Researcher: The target is a DUF982 domain-containing protein from Mesorhizobium soli, possibly just one domain of it: MTNKRFEQPIAIFVGLGFPRNVDNVWEAYEALVEWNGNRGPMHLMALNLCRNALTNDADIKAAYIAFRAFARSRGILVPDPISGSTMEAAEEWLAA

The starting nanobody is: EVQLVESGGGLVQAGGSLRLSCVASGITLSNLIMAWYRQPPGNERDWVATIYGGVTIYADSVKGRFTVSRDNAKNTLYLQMNSLEPEDTATYYCWDNTNRIWGQGTLVTVSS

Predicted starting complex, target first:
Amino acid sequence: MTNKRFEQPIAIFVGLGFPRNVDNVWEAYEALVEWNGNRGPMHLMALNLCRNALTNDADIKAAYIAFRAFARSRGILVPDPISGSTMEAAEEWLAA
Amino acid sequence: EVQLVESGGGLVQAGGSLRLSCVASGITLSNLIMAWYRQPPGNERDWVATIYGGVTIYADSVKGRFTVSRDNAKNTLYLQMNSLEPEDTATYYCWDNTNRIWGQGTLVTVSS
């Protein structure tokens, strides 16, 4: 049985700002199910796309992008320190 | 019976543009999570983009070149494909994520 792992972990802030890696679709799905904040379109899209990927590896890429977009939209995405997107993520965080 | 019918595929030169359509019957698209997938010849089906409400997400390989839109009056989902590359050659499928329904697909061939 596959672990449904992401190609790269998605780091998010939890609680008092401690980072946590989300390494696979199951962890992303669990985070979305337990989410107590705003459950608008981004949450619903991410939830459903992660659900799809639980049963189909072809959907893991969509789940990854959706969860990362969700985390960014809620201000909990930890920027990738190596990538060129660090500045974009920091700007989104400050603007929220 | 619920059906998704794709159209607009064809042969196009690299750098060109195409717009694909997915017409739905038997359901109303406006409140559904809808997606585009593609299957390159000899390869696995690969996710392209997903739309729900006013939110759209794209695979990294197509971001900035492809745009998904929806016309609720025509019950039609669109995929505008710009700056096409030979690697975009595939059969493109419309996917109703909410009801788990695939369209029949439309072939896009991008020549160099």
């Amino acid at each position: 049985m596959t672990n449904k792992r992401f190609e790269q972990p998605i780091a998010i802030f939890v609680g008092l700002g401690f980072p946590r890696n989300v390494d696979n679709v199951w962890e992303a799905y669990e985070a979305l199910v337990e989410w107590n904040g705003n459950r608008g379109p981004m949450h619903l899209m991410a939830l459903n796309l992660c659900r799809n990927a639980l049963t189909n590896d072809a959907d893991i890429k969509a789940a990854y992008i959706a969860f990362r977009a969700f985390a960014r939209s809620r201000g909990i995405l930890v920027p990738d320190p190596i990538s060129g997107s660090t500045m974009e993520a920091a700007e989104e965080w400050l603007a929220a | 019976e619920v059906q998704l019918v794709e159209s607009g595929g064809g042969l196009v030169q690299a750098g060109g543009s195409l717009r694909l359509s997915c017409v739905a019957s038997g359901i109303t698209l406006s409140n559904l999570i809808m997606a585009w997938y593609r299957q390159p010849p000899g390869n696995e089906r690969d996710w392209v983009a997903t739309i729900y409400g006013g939110v759209t997400i794209y695979a990294d390989s197509v971001k900035g070149r492809f745009t998904v839109s929806r016309d609720n009056a025509k019950n039609t989902l669109y995929l505008q494909m710009n700056s096409l590359e030979p690697e975009d050659t595939a059969t493109y499928y419309c996917w109703d994520n909410t009801n788990r329904i695939w369209g029949q697909g439309t072939l896009v061939t991008v020549s160099s």

Modeller: The structures and binding effects described here may be plausible, but all are computed and none is measured.

Researcher: Numbering the nanobody sequentially, what does Thr50Tyr/Tyr52Val in CDR2 do?

Modeller: It gives a large predicted loss. At the start, Thr50 lies against the target's Met45 and Leu49, and Tyr52 against its Pro41 and Leu44. The variant has no reliable placement. Added bulk at 50 or the missing ring at 52 could each disturb this hydrophobic patch.

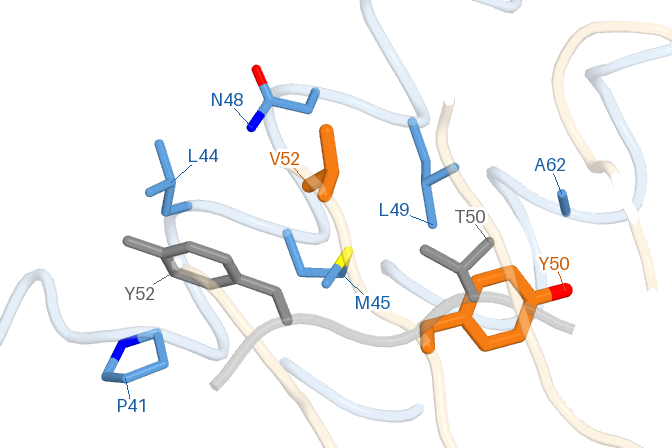
Thr50Tyr/Tyr52Val near Pro41, Leu44, Met45 and Leu49, with old side chains gray, new ones orange and target residues blue. Here and below, any dashes link polar atoms that lie close in one sampled model; the discussion ignores those that don't recur across predictions.

Researcher: And Tyr52Phe/Val55Asn, in the same loop?

Modeller: The predicted effect is positive, and this becomes the baseline. Phe52 keeps the target's Pro41 and Leu44 and adds Met45, while position 55 gives up Met45 and keeps Met42. A ring without a hydroxyl may suit this nonpolar surface better, though neither mutation can be credited alone.

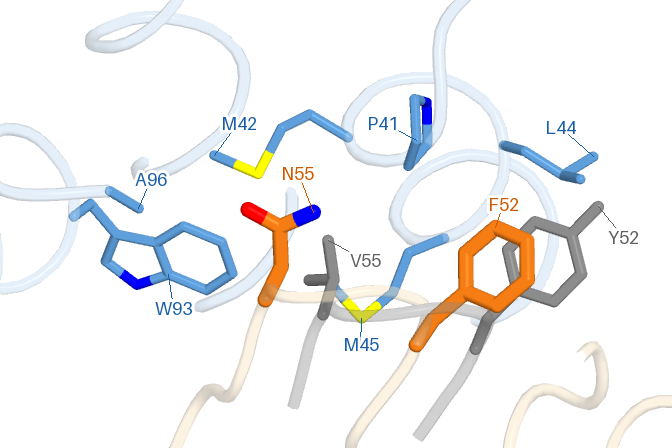
Tyr52Phe/Val55Asn beside the target's Pro41, Met42, Leu44 and Met45.

Researcher: What about Arg100His in CDR3?

Modeller: That brings a large predicted loss. Arg100 hydrogen-bonds to the target's Asn52, and with histidine no convincing complex emerges. The shorter side chain probably cannot reach that partner.

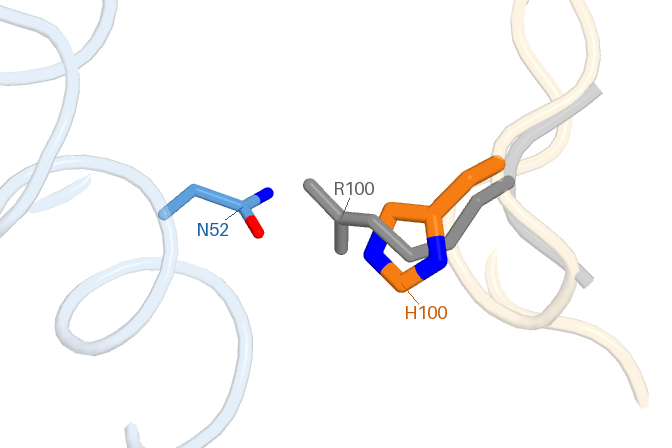
Arg100His with the target's Asn52.

Researcher: How does Gly53Gln/Thr98Asn, in CDR2 and CDR3, fare?

Modeller: It yields a large predicted gain, and both mutations join the baseline. Neither original residue has a steady contact. Gln53 only grazes the target's Pro41, and Asn98 still has no regular partner, so the contacts don't explain the gain.

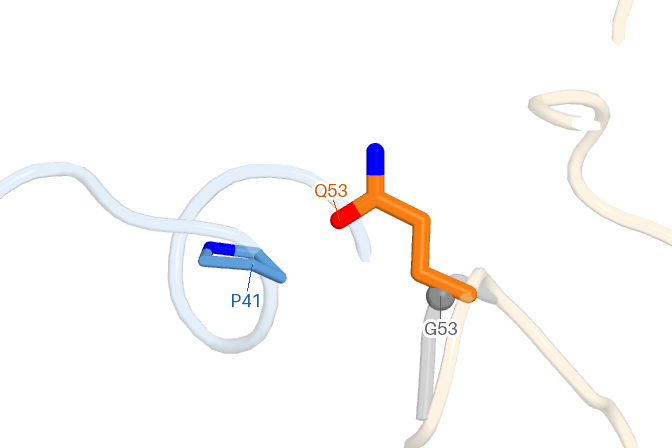
Gly53Gln near the target's Pro41.

Researcher: What happens with Phe52Val/Tyr58Glu in CDR2?

Modeller: The predicted effect is strongly negative. Phe52 covers the target's Pro41, Leu44 and Met45, whereas Tyr58 just brushes its Ile65. The variant finds no dependable pose. Valine may be too small to replace the ring, though the new charge could also matter.

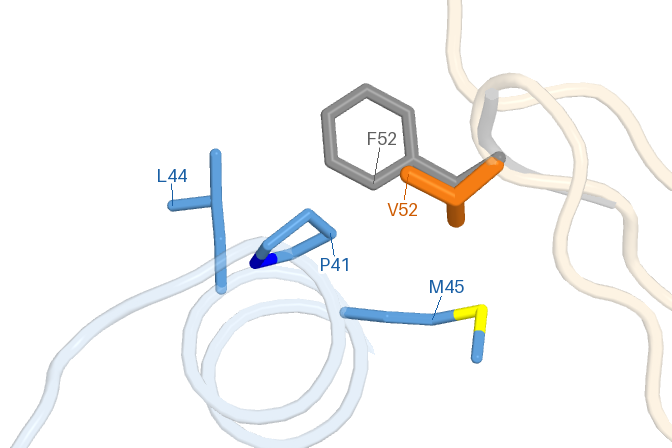
Phe52Val laid onto the earlier design's pose, with the target's Pro41, Leu44 and Met45.

Researcher: And Phe52Ile/Tyr58Glu?

Modeller: This is a predicted loss, and the nanobody sits differently. Ile52 leaves the ring's patch for the target's Ala62 and Ile65, while Glu58 moves to the edge of the target's Asn52. Hydrophobicity alone may not be enough at binder position 52 to hold the original arrangement.

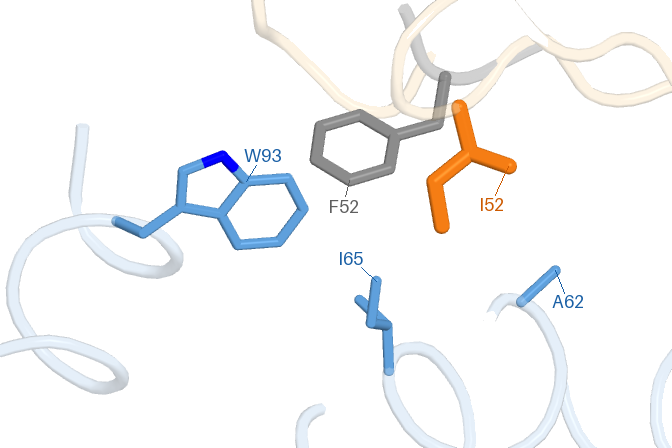
Phe52Ile with the old binder laid onto the new pose, near the target's Ala62, Ile65 and Trp93.

Researcher: What does Tyr58Asn do by itself?

Modeller: The predicted effect is about neutral, so the baseline keeps Tyr58. Both side chains only skim the target's Ile65. This ring seems dispensable, which points toward position 52 in the previous two trials without clearing glutamate.

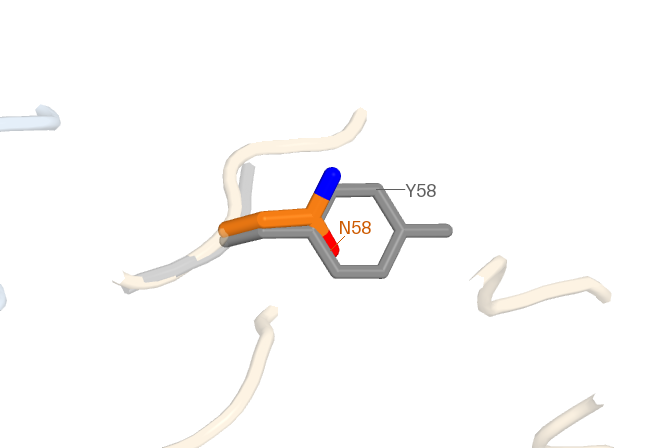
Tyr58Asn, with no target residue close enough to draw.

Researcher: How about Thr50Leu/Tyr58Phe?

Modeller: A large predicted loss follows, with no trustworthy pose. Since position 58 tolerates asparagine, leucine is the likelier cause. It may crowd the space that Thr50 occupies against the target's Met45 and Leu49.

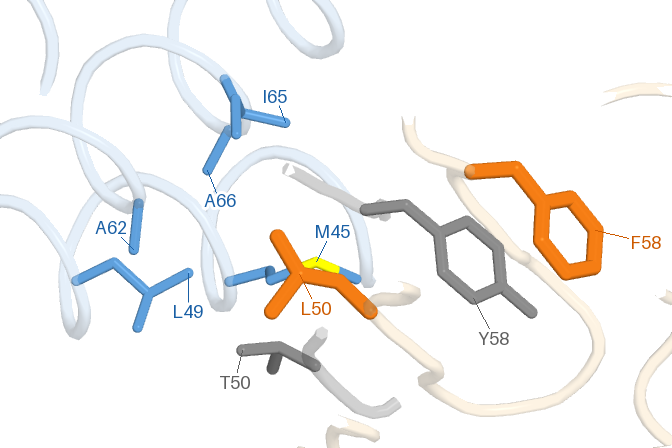
Thr50Leu/Tyr58Phe with the target's Met45, Leu49, Ala62, Ile65 and Ala66.

Researcher: What comes of Ile33Leu/Thr50Tyr, in CDR1 and CDR2?

Modeller: The predicted effect is negative. Leu33 keeps isoleucine's contact with the target's Asn48 and adds Met45, but Tyr50 retains only Leu49. The binder's Phe52 also loses Met45, and its framework Asp46 loses a salt bridge to the target's Lys61. Tyrosine can be accommodated at 50, but the pair appears to unsettle other contacts.

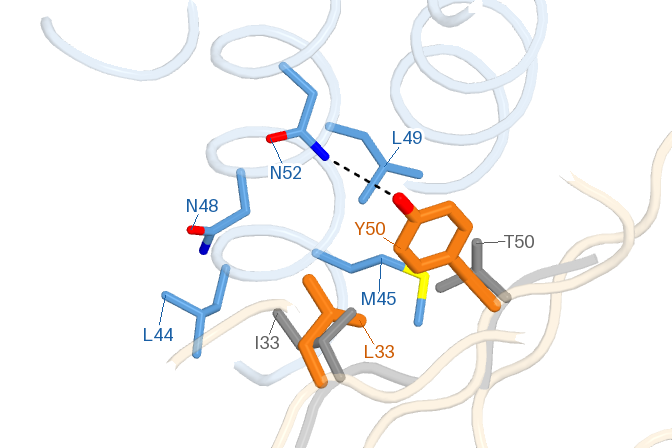
Ile33Leu/Thr50Tyr with the target's Leu44, Met45, Asn48, Leu49 and Asn52.

Researcher: And Ile57Leu in CDR2?

Modeller: It produces a predicted gain and enters the baseline. Both residues nestle against the target's Met45, Ile65 and Ala66. With the same partners and size, leucine's different branching presumably fits this nonpolar helical surface better.

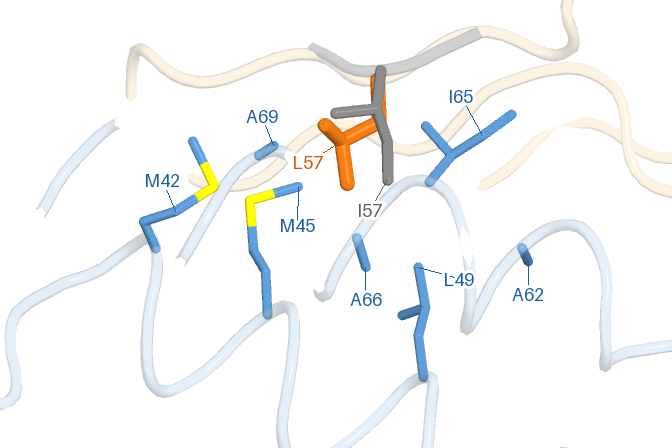
Ile57Leu among target residues including Met45, Ile65 and Ala66.

Researcher: What does Phe52Trp/Leu57Trp do?

Modeller: For that pair the predicted loss is large, and no clear binding mode remains. Phe52 and Leu57 both press on the target's Met45, so two tryptophans may overfill the space around it. Either could be responsible.

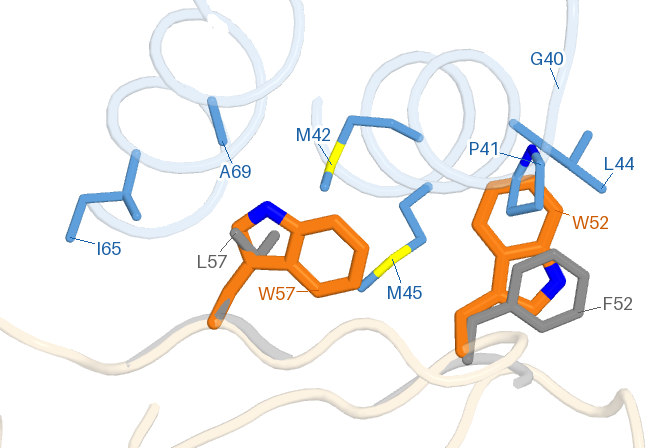
Phe52Trp/Leu57Trp laid onto the earlier design's pose, with the target's Pro41, Leu44, Met45 and Ile65.

Researcher: How does Leu29Ile/Asn55Gly, in CDR1 and CDR2, turn out?

Modeller: Its predicted effect is strongly negative, leaving the placement uncertain. Leu29 has no steady target contact, while Asn55 rests on the target's Met42. Glycine removes that side chain and may loosen the loop, though Ile29 could also reshape CDR1.

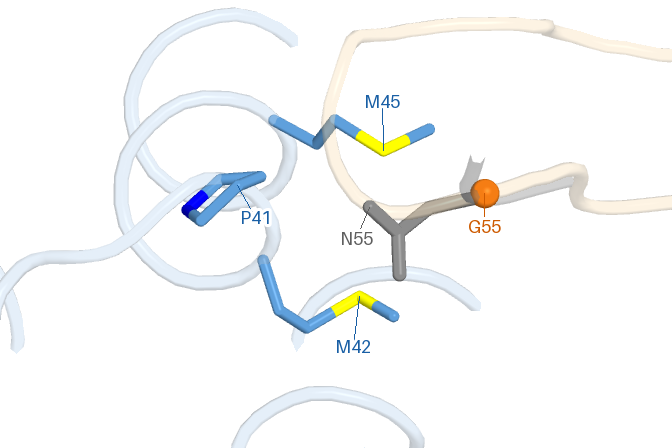
Asn55Gly laid onto the earlier design's pose, with the target's Pro41, Met42 and Met45.

Researcher: And Asn31Asp in CDR1?

Modeller: There is essentially no predicted change, and Asn31 stays. Neither residue consistently touches the target, so the added charge probably has little to act on.

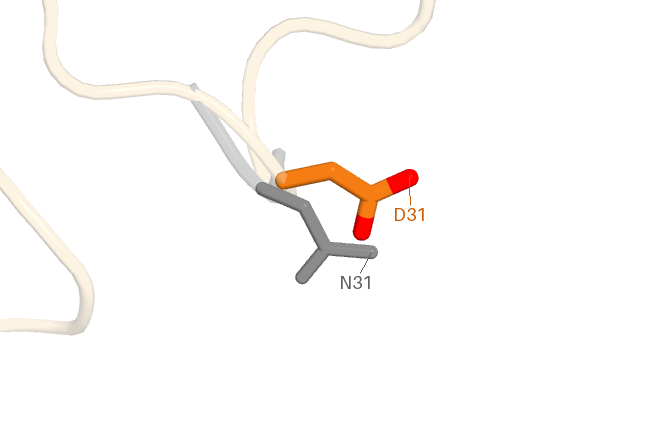
Asn31Asp, with no target residue near enough to show.

Researcher: What about Asn97Tyr in CDR3?

Modeller: It causes a large predicted loss. Asn97 hydrogen-bonds to the target's Asn52, and the tyrosine variant has no credible pose. A bulky ring probably cannot reproduce the geometry of that small amide.

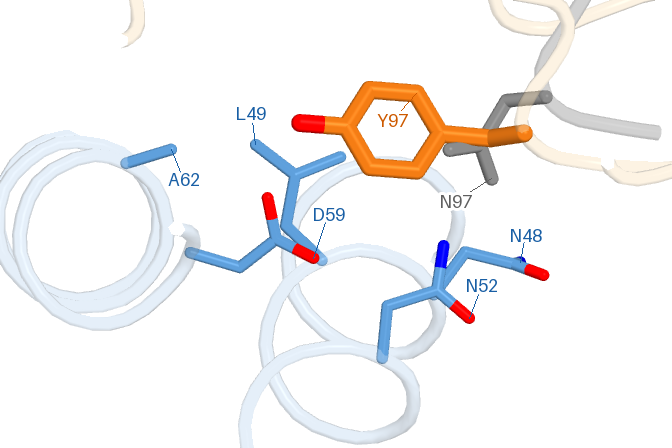
Asn97Tyr with the target's Asn48, Leu49, Asn52, Asp59 and Ala62.

Researcher: What is the effect of Phe52Thr/Arg100Ser?

Modeller: The predicted effect is strongly negative, with no reliable complex. The pair removes the ring covering the target's Pro41, Leu44 and Met45, along with the arginine that reaches the target's Asn52. Both replacements are short, and either might account for the loss.

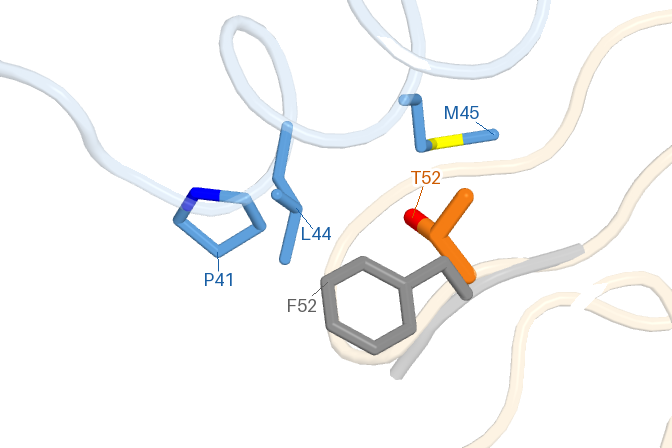
Phe52Thr laid onto the earlier design's pose, with the target's Pro41, Leu44 and Met45.

Researcher: And Thr50Val/Phe52Trp?

Modeller: Here the predicted loss is large, and the pose is unresolved. Both original residues touch the target's Met45. Valine is close to threonine in size, so tryptophan's bulk is the more natural suspect, but losing the hydroxyl at 50 may count too.

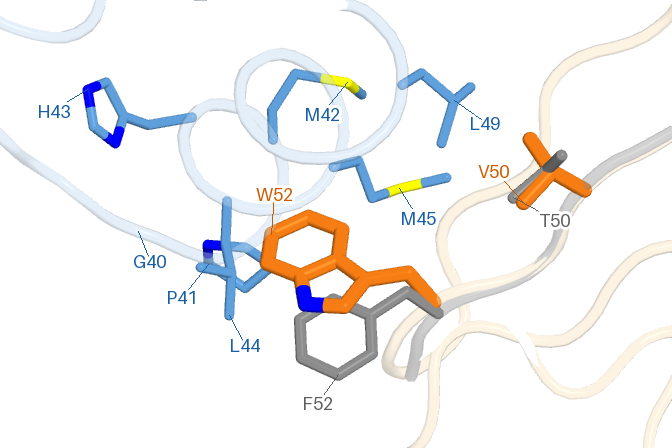
Thr50Val/Phe52Trp laid onto the earlier design's pose, with the target's Pro41, Leu44, Met45 and Leu49.

Researcher: Which design comes out best overall?

Modeller: The one carrying Tyr52Phe/Gly53Gln/Val55Asn/Ile57Leu/Thr98Asn, with a confidently modelled interface and a large predicted gain over the start: EVQLVESGGGLVQAGGSLRLSCVASGITLSNLIMAWYRQPPGNERDWVATIFQGNTLYADSVKGRFTVSRDNAKNTLYLQMNSLEPEDTATYYCWDNNNRIWGQGTLVTVSS

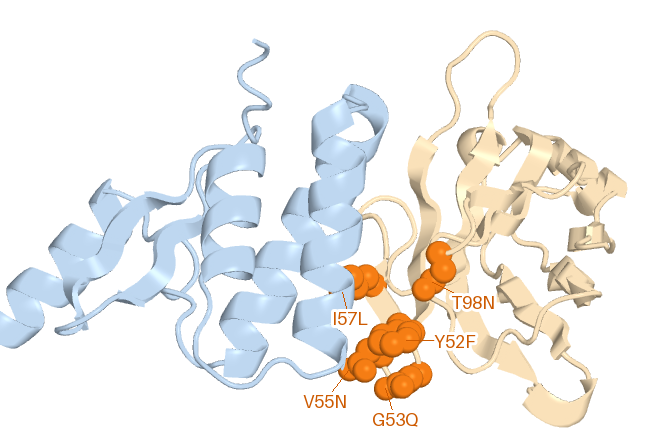
The whole final complex, with the target pale blue, the binder pale orange and the side chains that differ from the start as orange spheres.

Researcher: What does this target want from a binder?

Modeller: The predictions favor closely fitted packing around the target's Met45. On the binder, that means a small threonine at 50, phenylalanine at 52, leucine at 57 and a side chain such as Asn55 against the target's Met42. The binder's Ile33 meets the target's Asn48, and its framework Trp47 covers Ala62 and Ile65.

They also favor keeping the hydrogen bonds from the binder's Asn97 and Arg100 to the target's Asn52, and from its framework Tyr37 to the target's Asp59. Gln53 and Asn98 are worth carrying together, though their benefit is unexplained, while binder positions 31 and 58 each tolerate a polar replacement.

They disfavor histidine at binder position 100 and tyrosine at 97. On the weaker evidence of paired mutations, they also argue against extra bulk at 50, tryptophan at 52 or 57, nonaromatic residues at 52 and glycine at 55.